# An antibody interface with a NERD domain-containing protein

Our target was a NERD domain-containing protein from Paenibacillaceae, or possibly one domain of it.

The target sequence: MERLADWLKRELKLDTVRFVERQTHGHLLRGNVQGRDIDLLVISSGHVWVKHPAARSWSTTGIYVPERVGF

Our starting point was an antibody Fv: VH: QVQLVQSGAEVKKPGASVKVSCKASGYTYTSYILSWVRQAPGQGIEWMGWIHLSDGTTNYAQKVQGRVTMTTDRSTSTAYMDLRSLRSDDTAVYYCARIVLDLLLLLDGGDGKFVWGQGTTVTVSS VL: DVVMTQSPLSLPVTLGQPASISCRSSQSLVHGDGFSYLNWFQQRPGQSPRRLIYKTSNRDSGVPDRFSGSGSGTDFTLKISRVEAEDVGFYYCMQDVEGPYTFGGGTKVEIK

Structure prediction before any mutation:
């Protein structure tokens, strides 16, 4: 999980990223950019989704985590 | 505003190669998947492949596997699609397209955008 | 890959009348959040495609309200309530729930 969080932090240029929990649909992480929280979801294909923590739907980033990162 | 600017039209003979460029401007945020598609005259869009701009990983459509190479040059924010061994049925308009996400804009209620290049006409005729 | 099937392939329409385009996917486009991630694009003659609708029913910025999207899961519809001359061109559905992102074959809208 640390490798995934570190990769996402660099790729999305976030100030911080931490693992939150494994959900049915993937790994949930919490990031922060300029003092604002953002939810991140990485599903089994490596597809990265983001949202405002209060939002009800996800937005695609178009980013896929490389297999070499492992998650 | 994010724009994708493609190289100019090309006329080629069968057996030649073509290299189409796609230069991004206004990109200041995250790396994205860049897709290449084409559209033959009077027909719909056909997907050709994609490249992950962060590490150069590619995935090509089976129909063009072995004839296409997609690459990126980060220093110039330019991606390339090289199609070899051209045939008359490769005559098409070629497009690059990508999702652009501004995380701060998303947090203010915006959404990601799917941005297209202007297209590059490639004509293959003897 | 997710196969996207559009119908009709050609849609001759009368100005001022409604038009409807169907799209079916080979597998569910529902994300874990319950939303279906189906987009509609318009391609006017000689132009690049532009997005009209995202997440099934949300109009993109600057899209006239005569365009509406509906559906869920695997079955989706784009409607134009009153066709105008500028609506001529190709229309594509596209899924962005799972890579590679795939398009329908297109529907050519033309004035009869």

The site took in helical residues such as E11, strand residues such as I38 and W49, and a loop stretch from R56 to Y64. Numbering here runs sequentially along each chain. Every structure and binding effect I describe was computed, and none was measured. Each design was made from, and compared with, the best one so far, which I will call the template.

## The face around the target's W49 and W58

The first design combined heavy-chain I33Q with light-chain H31F, and predicted affinity rose. Glutamine kept isoleucine's backbone hydrogen bond to the target's G62 and its packing on Y64. In CDR-L1, histidine had touched the target's W49 and W58, while phenylalanine also reached H25, L41 and I43. Better filling of that largely hydrophobic patch was the likelier explanation, though the swaps were not separated. Both entered the template.

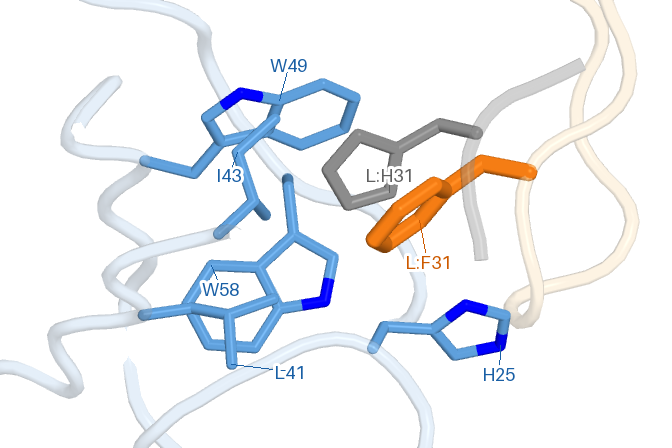
Light-chain H31F beside target H25, L41, I43, W49 and W58, with the old side chain gray, the new one orange and target residues blue. Here and below, any dashes link polar atoms that lie close in one sampled model; only those that persist from model to model count as bonds in the text.

Next came light-chain F31L and V97Q, and predicted affinity fell sharply. Leucine held the target's W49 and W58 but lost H25, L41 and I43, suggesting that it was too small for the patch. In CDR-L3, valine had packed against W49, whereas the polar glutamine only grazed W49 and I43.

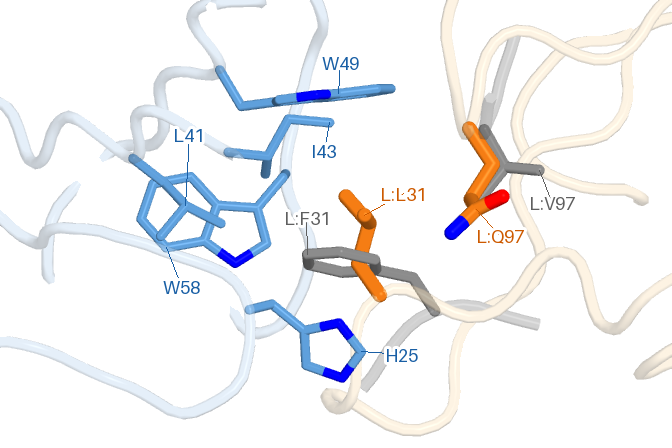
Light-chain F31L and V97Q with target H25, L41, I43, W49 and W58.

With heavy-chain G112P and light-chain Y37K, predicted affinity rose. In CDR-H3, proline rested on the target's S59, where glycine had made no steady contact. Lysine gave up tyrosine's packing on W58, but kept the W49 contact and the hydrogen bond to W58's backbone. It also bonded to S57, as light-chain K55 lost its own bond there. A stiffer loop or lysine's flexible donor could have helped, and both swaps joined the template.

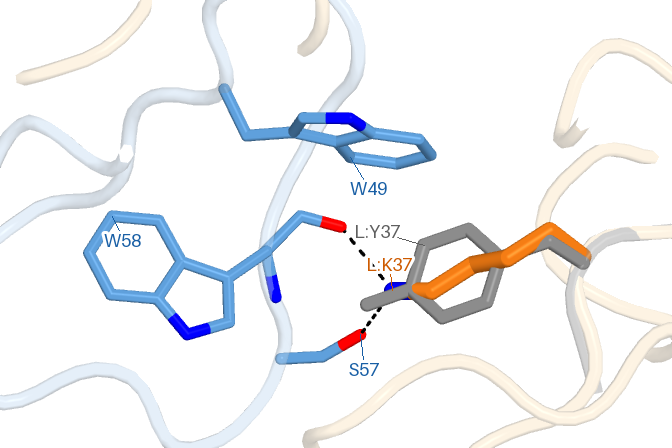
Light-chain Y37K with target W49, S57 and W58.

## CDR-H3 and the target's R56-to-Y64 stretch

Heavy-chain L101N and L106E brought a steep fall in predicted affinity. Asparagine still touched the target's T61, as leucine had. Glutamate kept V50 but lost I38 and K51. Putting polar groups in place of these CDR-H3 leucines probably weakened the hydrophobic packing.

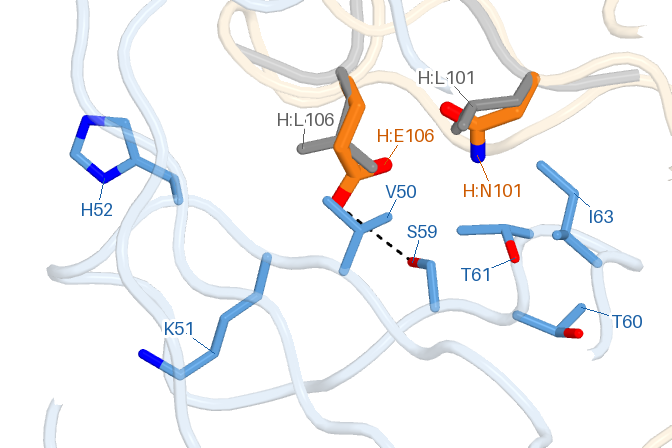
Heavy-chain L106E and L101N with target V50, K51, H52, S59, T60, T61 and I63.

Light-chain F31A came with K55R, and again predicted affinity fell a long way. Alanine lost phenylalanine's whole hydrophobic patch. In CDR-L2, lysine had hydrogen-bonded to the target's S59 and the backbone of S57 and W58, but arginine merely brushed them. The same charge on a different shape did not preserve those bonds.

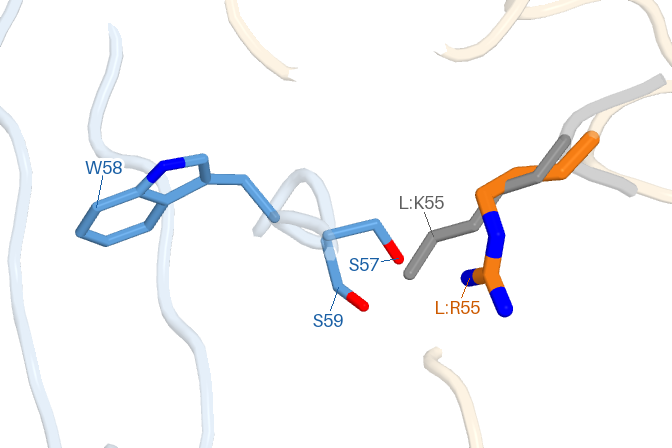
Light-chain K55R with target S57, W58 and S59.

For heavy-chain H52L and D111G, predicted affinity fell heavily. In CDR-H2, leucine packed on the target's Y64, as histidine had. Glycine removed aspartate's hydrogen bond to S59, a plausible cost, and heavy-chain Y29 and T30 also lost contacts with the target's helix.

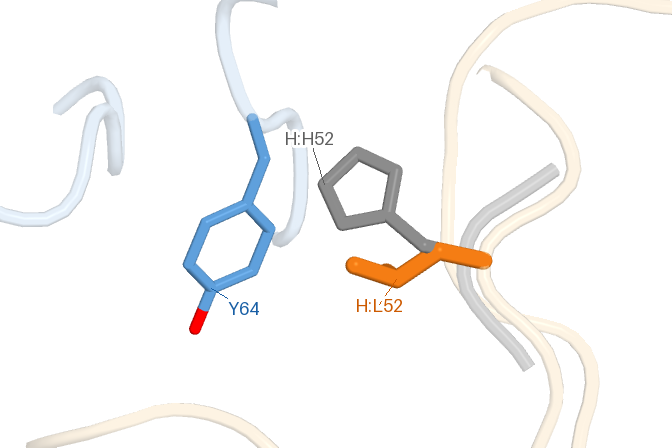
Heavy-chain H52L with target Y64.

We then had heavy-chain D111S with light-chain F35E, and predicted affinity fell. Serine, shorter than aspartate, also failed to bond to the target's S59. Phenylalanine had lain against R56 and S57, while glutamate scarcely met S57 and formed no salt bridge with R56. Either change could have mattered.

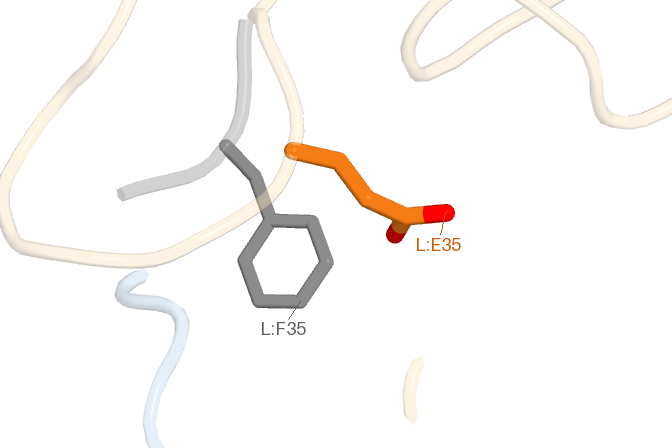
Light-chain F35E, with the old binder laid onto the new pose and no target residue close enough to draw.

## Across the heavy-chain and light-chain loops

The design with heavy-chain T30G and light-chain D33T saw predicted affinity fall. Glycine lost the CDR-H1 backbone hydrogen bond to the target's E11, perhaps through added flexibility. Aspartate had packed on W58 and bonded to its backbone, but its threonine replacement only skimmed R56.

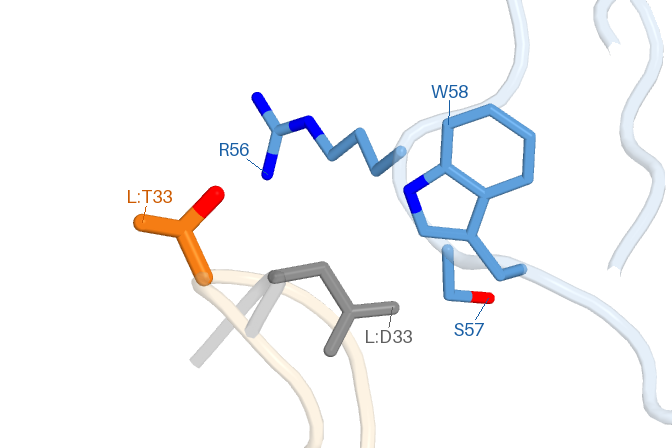
Light-chain D33T with target R56, S57 and W58.

Heavy-chain L106W was paired with light-chain Y101N, and predicted affinity fell. Tryptophan kept leucine's contacts with the target's I38, V50 and K51, adding packing and a backbone hydrogen bond at the target's H52. Asparagine lost tyrosine's faint contacts with H47, T60, G62 and Y64. These changes did not readily explain the fall.

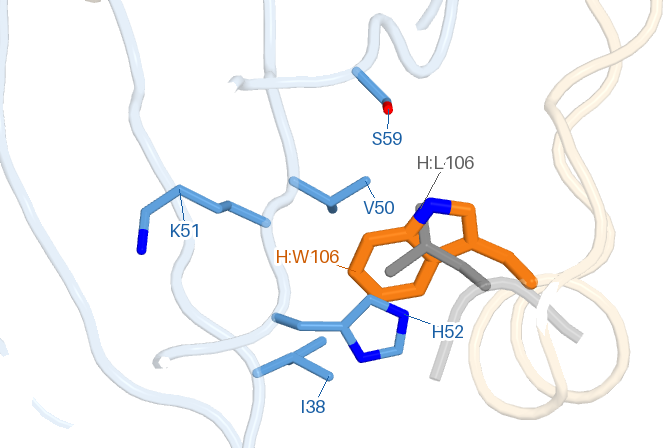
Heavy-chain L106W with target I38, V50, K51, H52 and S59.

After heavy-chain I99V and light-chain K37L, predicted affinity fell steeply. Valine kept the target's G62 but lost T60 and T61. Leucine still packed on W49, but its side chain could not replace lysine's hydrogen bonds to S57 and the W58 backbone. The pose also shifted and heavy-chain Y29 lost its contacts, so the cost may have been widespread.

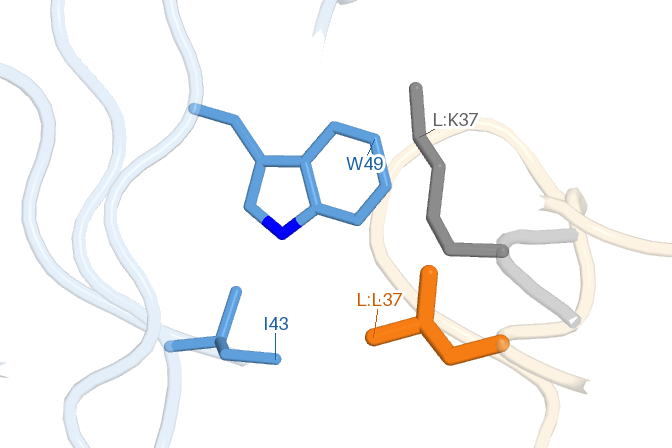
Light-chain K37L near target I43 and W49, with the old binder laid onto the new pose.

Heavy-chain I99T and light-chain Y101R left predicted affinity about level, and the template stayed. Threonine kept the target's T61 but lost T60 and G62. Arginine, like tyrosine, hardly engaged the target. A new hydrogen bond from light-chain D96 to T60 may have compensated. This result also pointed toward K37L as the costlier swap in the previous design, without proving it.

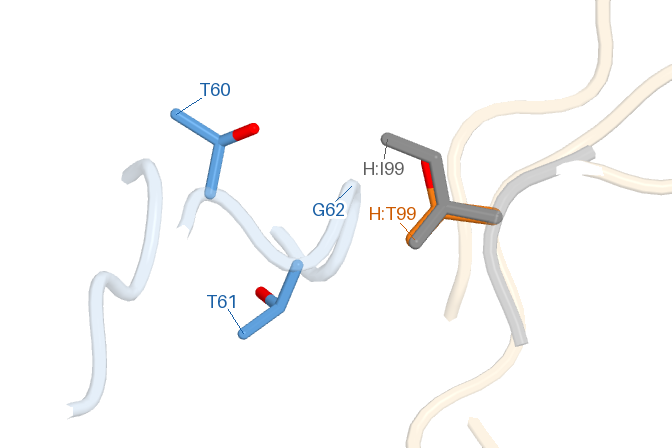
Heavy-chain I99T with target T60, T61 and G62.

With heavy-chain L104Y and light-chain D96L, predicted affinity again held steady, and neither swap was kept. Tyrosine retained the target's V33 and exchanged packing on Q34 for a hydrogen bond. In CDR-L3, leucine sat on T60 as aspartate had. Both positions seemed to accept varied chemistry.

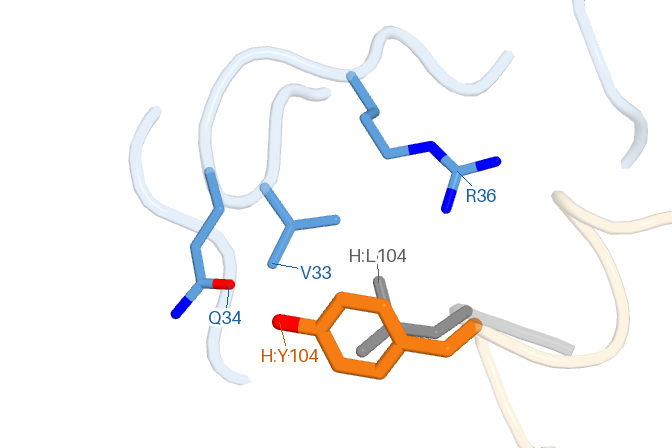
Heavy-chain L104Y with target V33, Q34 and R36.

## CDR-L1, CDR-H1 and their surroundings

Light-chain D33Y and F35Y produced a large fall in predicted affinity. At position 35, tyrosine preserved the packing on the target's R56 and S57. At position 33, it lost aspartate's packing and hydrogen bond at W58 and barely reached R56. Threonine had done the same, making position 33 the stronger suspect.

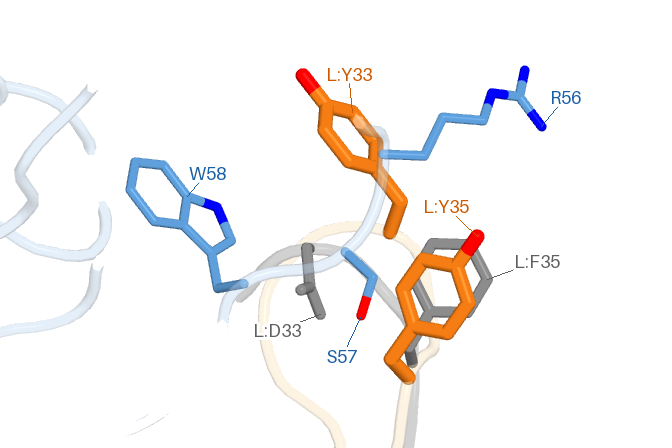
Light-chain F35Y and D33Y with target R56, S57 and W58.

Then came heavy-chain Y29F and L101F, and predicted affinity fell sharply. Without its hydroxyl, residue 29 lost its packing on the target's E11, L12 and I63. At position 101, phenylalanine kept T61 and added L12 and V50. The larger ring may have crowded residue 29 away from L12, or the hydroxyl may have helped seat that residue.

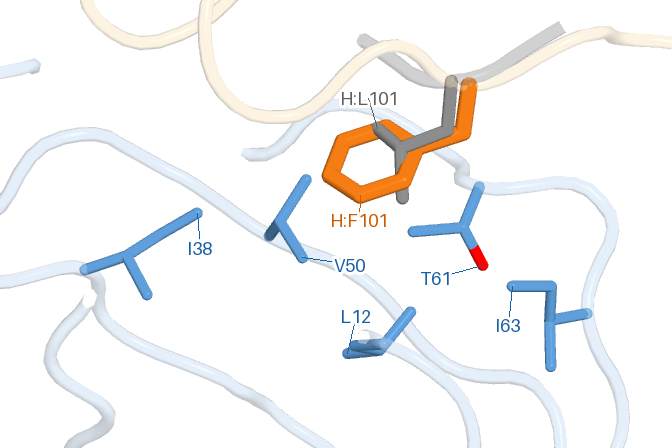
Heavy-chain L101F with target L12, I38, V50, T61 and I63.

With light-chain G32V and F35V, predicted affinity rose. Valine 32 packed on the target's H25, which glycine had barely approached. Valine 35 kept S57 and gave up R56, so that contact appeared dispensable. Nearby, light-chain D33 gained packing on S57, while the hydrogen bond to its side chain passed from light-chain K37 to K55. Compact hydrophobic residues may have let CDR-L1 settle more snugly, and both were kept.

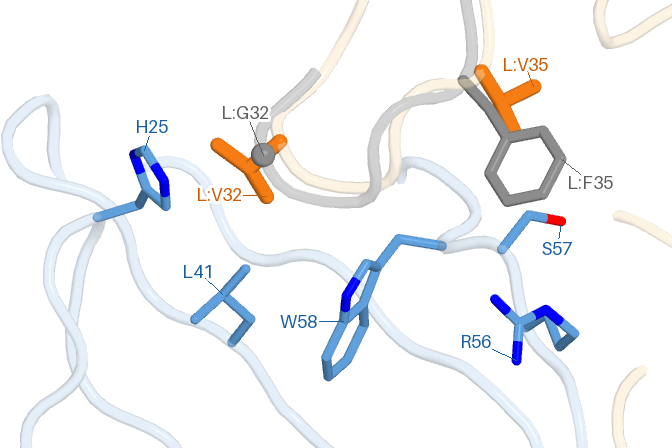
Light-chain F35V and G32V with target H25, L41, R56, S57 and W58.

## The whole interface

That design was the best overall. It carried heavy-chain I33Q and G112P with light-chain H31F, G32V, F35V and Y37K. Its predicted affinity was far above the start's, and its interface was modelled with confidence.

The final sequences: VH: QVQLVQSGAEVKKPGASVKVSCKASGYTYTSYQLSWVRQAPGQGIEWMGWIHLSDGTTNYAQKVQGRVTMTTDRSTSTAYMDLRSLRSDDTAVYYCARIVLDLLLLLDGGDPKFVWGQGTTVTVSS VL: DVVMTQSPLSLPVTLGQPASISCRSSQSLVFVDGVSKLNWFQQRPGQSPRRLIYKTSNRDSGVPDRFSGSGSGTDFTLKISRVEAEDVGFYYCMQDVEGPYTFGGGTKVEIK

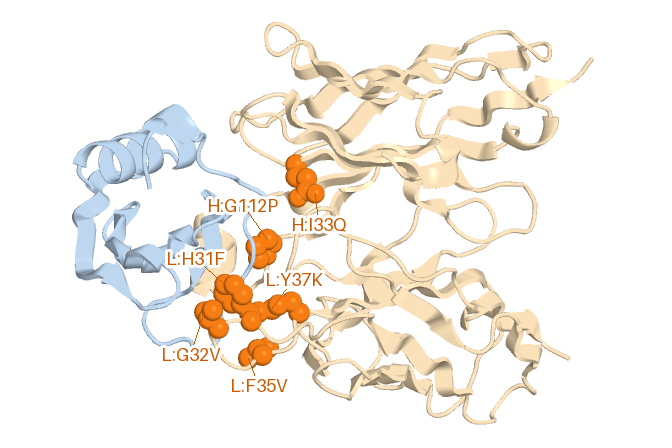
The final complex, with the target pale blue, the binder pale orange and side chains that differ from the start as orange spheres.

So what did this target want? Because swaps came in pairs, each preference remained an inference. The predictions favored phenylalanine at light-chain 31, spanning the target's L41, I43, W49 and W58, with valines at light-chain 32 and 35. Along the target's S57 to S59, they favored precise hydrogen bonding from light-chain D33, K37 and K55 and heavy-chain D111, with heavy-chain P112 packed alongside.

Elsewhere, they favored heavy-chain Y29 against the target's helix and leucines at heavy-chain 101 and 106. Heavy-chain L103, L107 and D108, never swapped, held the target's I38 and R36 through packing and a salt bridge. Heavy-chain 104 and light-chain 96 looked more forgiving.

The predictions argued against shrinking light-chain F31, making those CDR-H3 leucines polar, or removing the bonds to the target's W58 and S59. Nor did they reward bulk alone, since designs with larger rings at heavy-chain 101 or 106 gained contacts there and still fell in predicted affinity.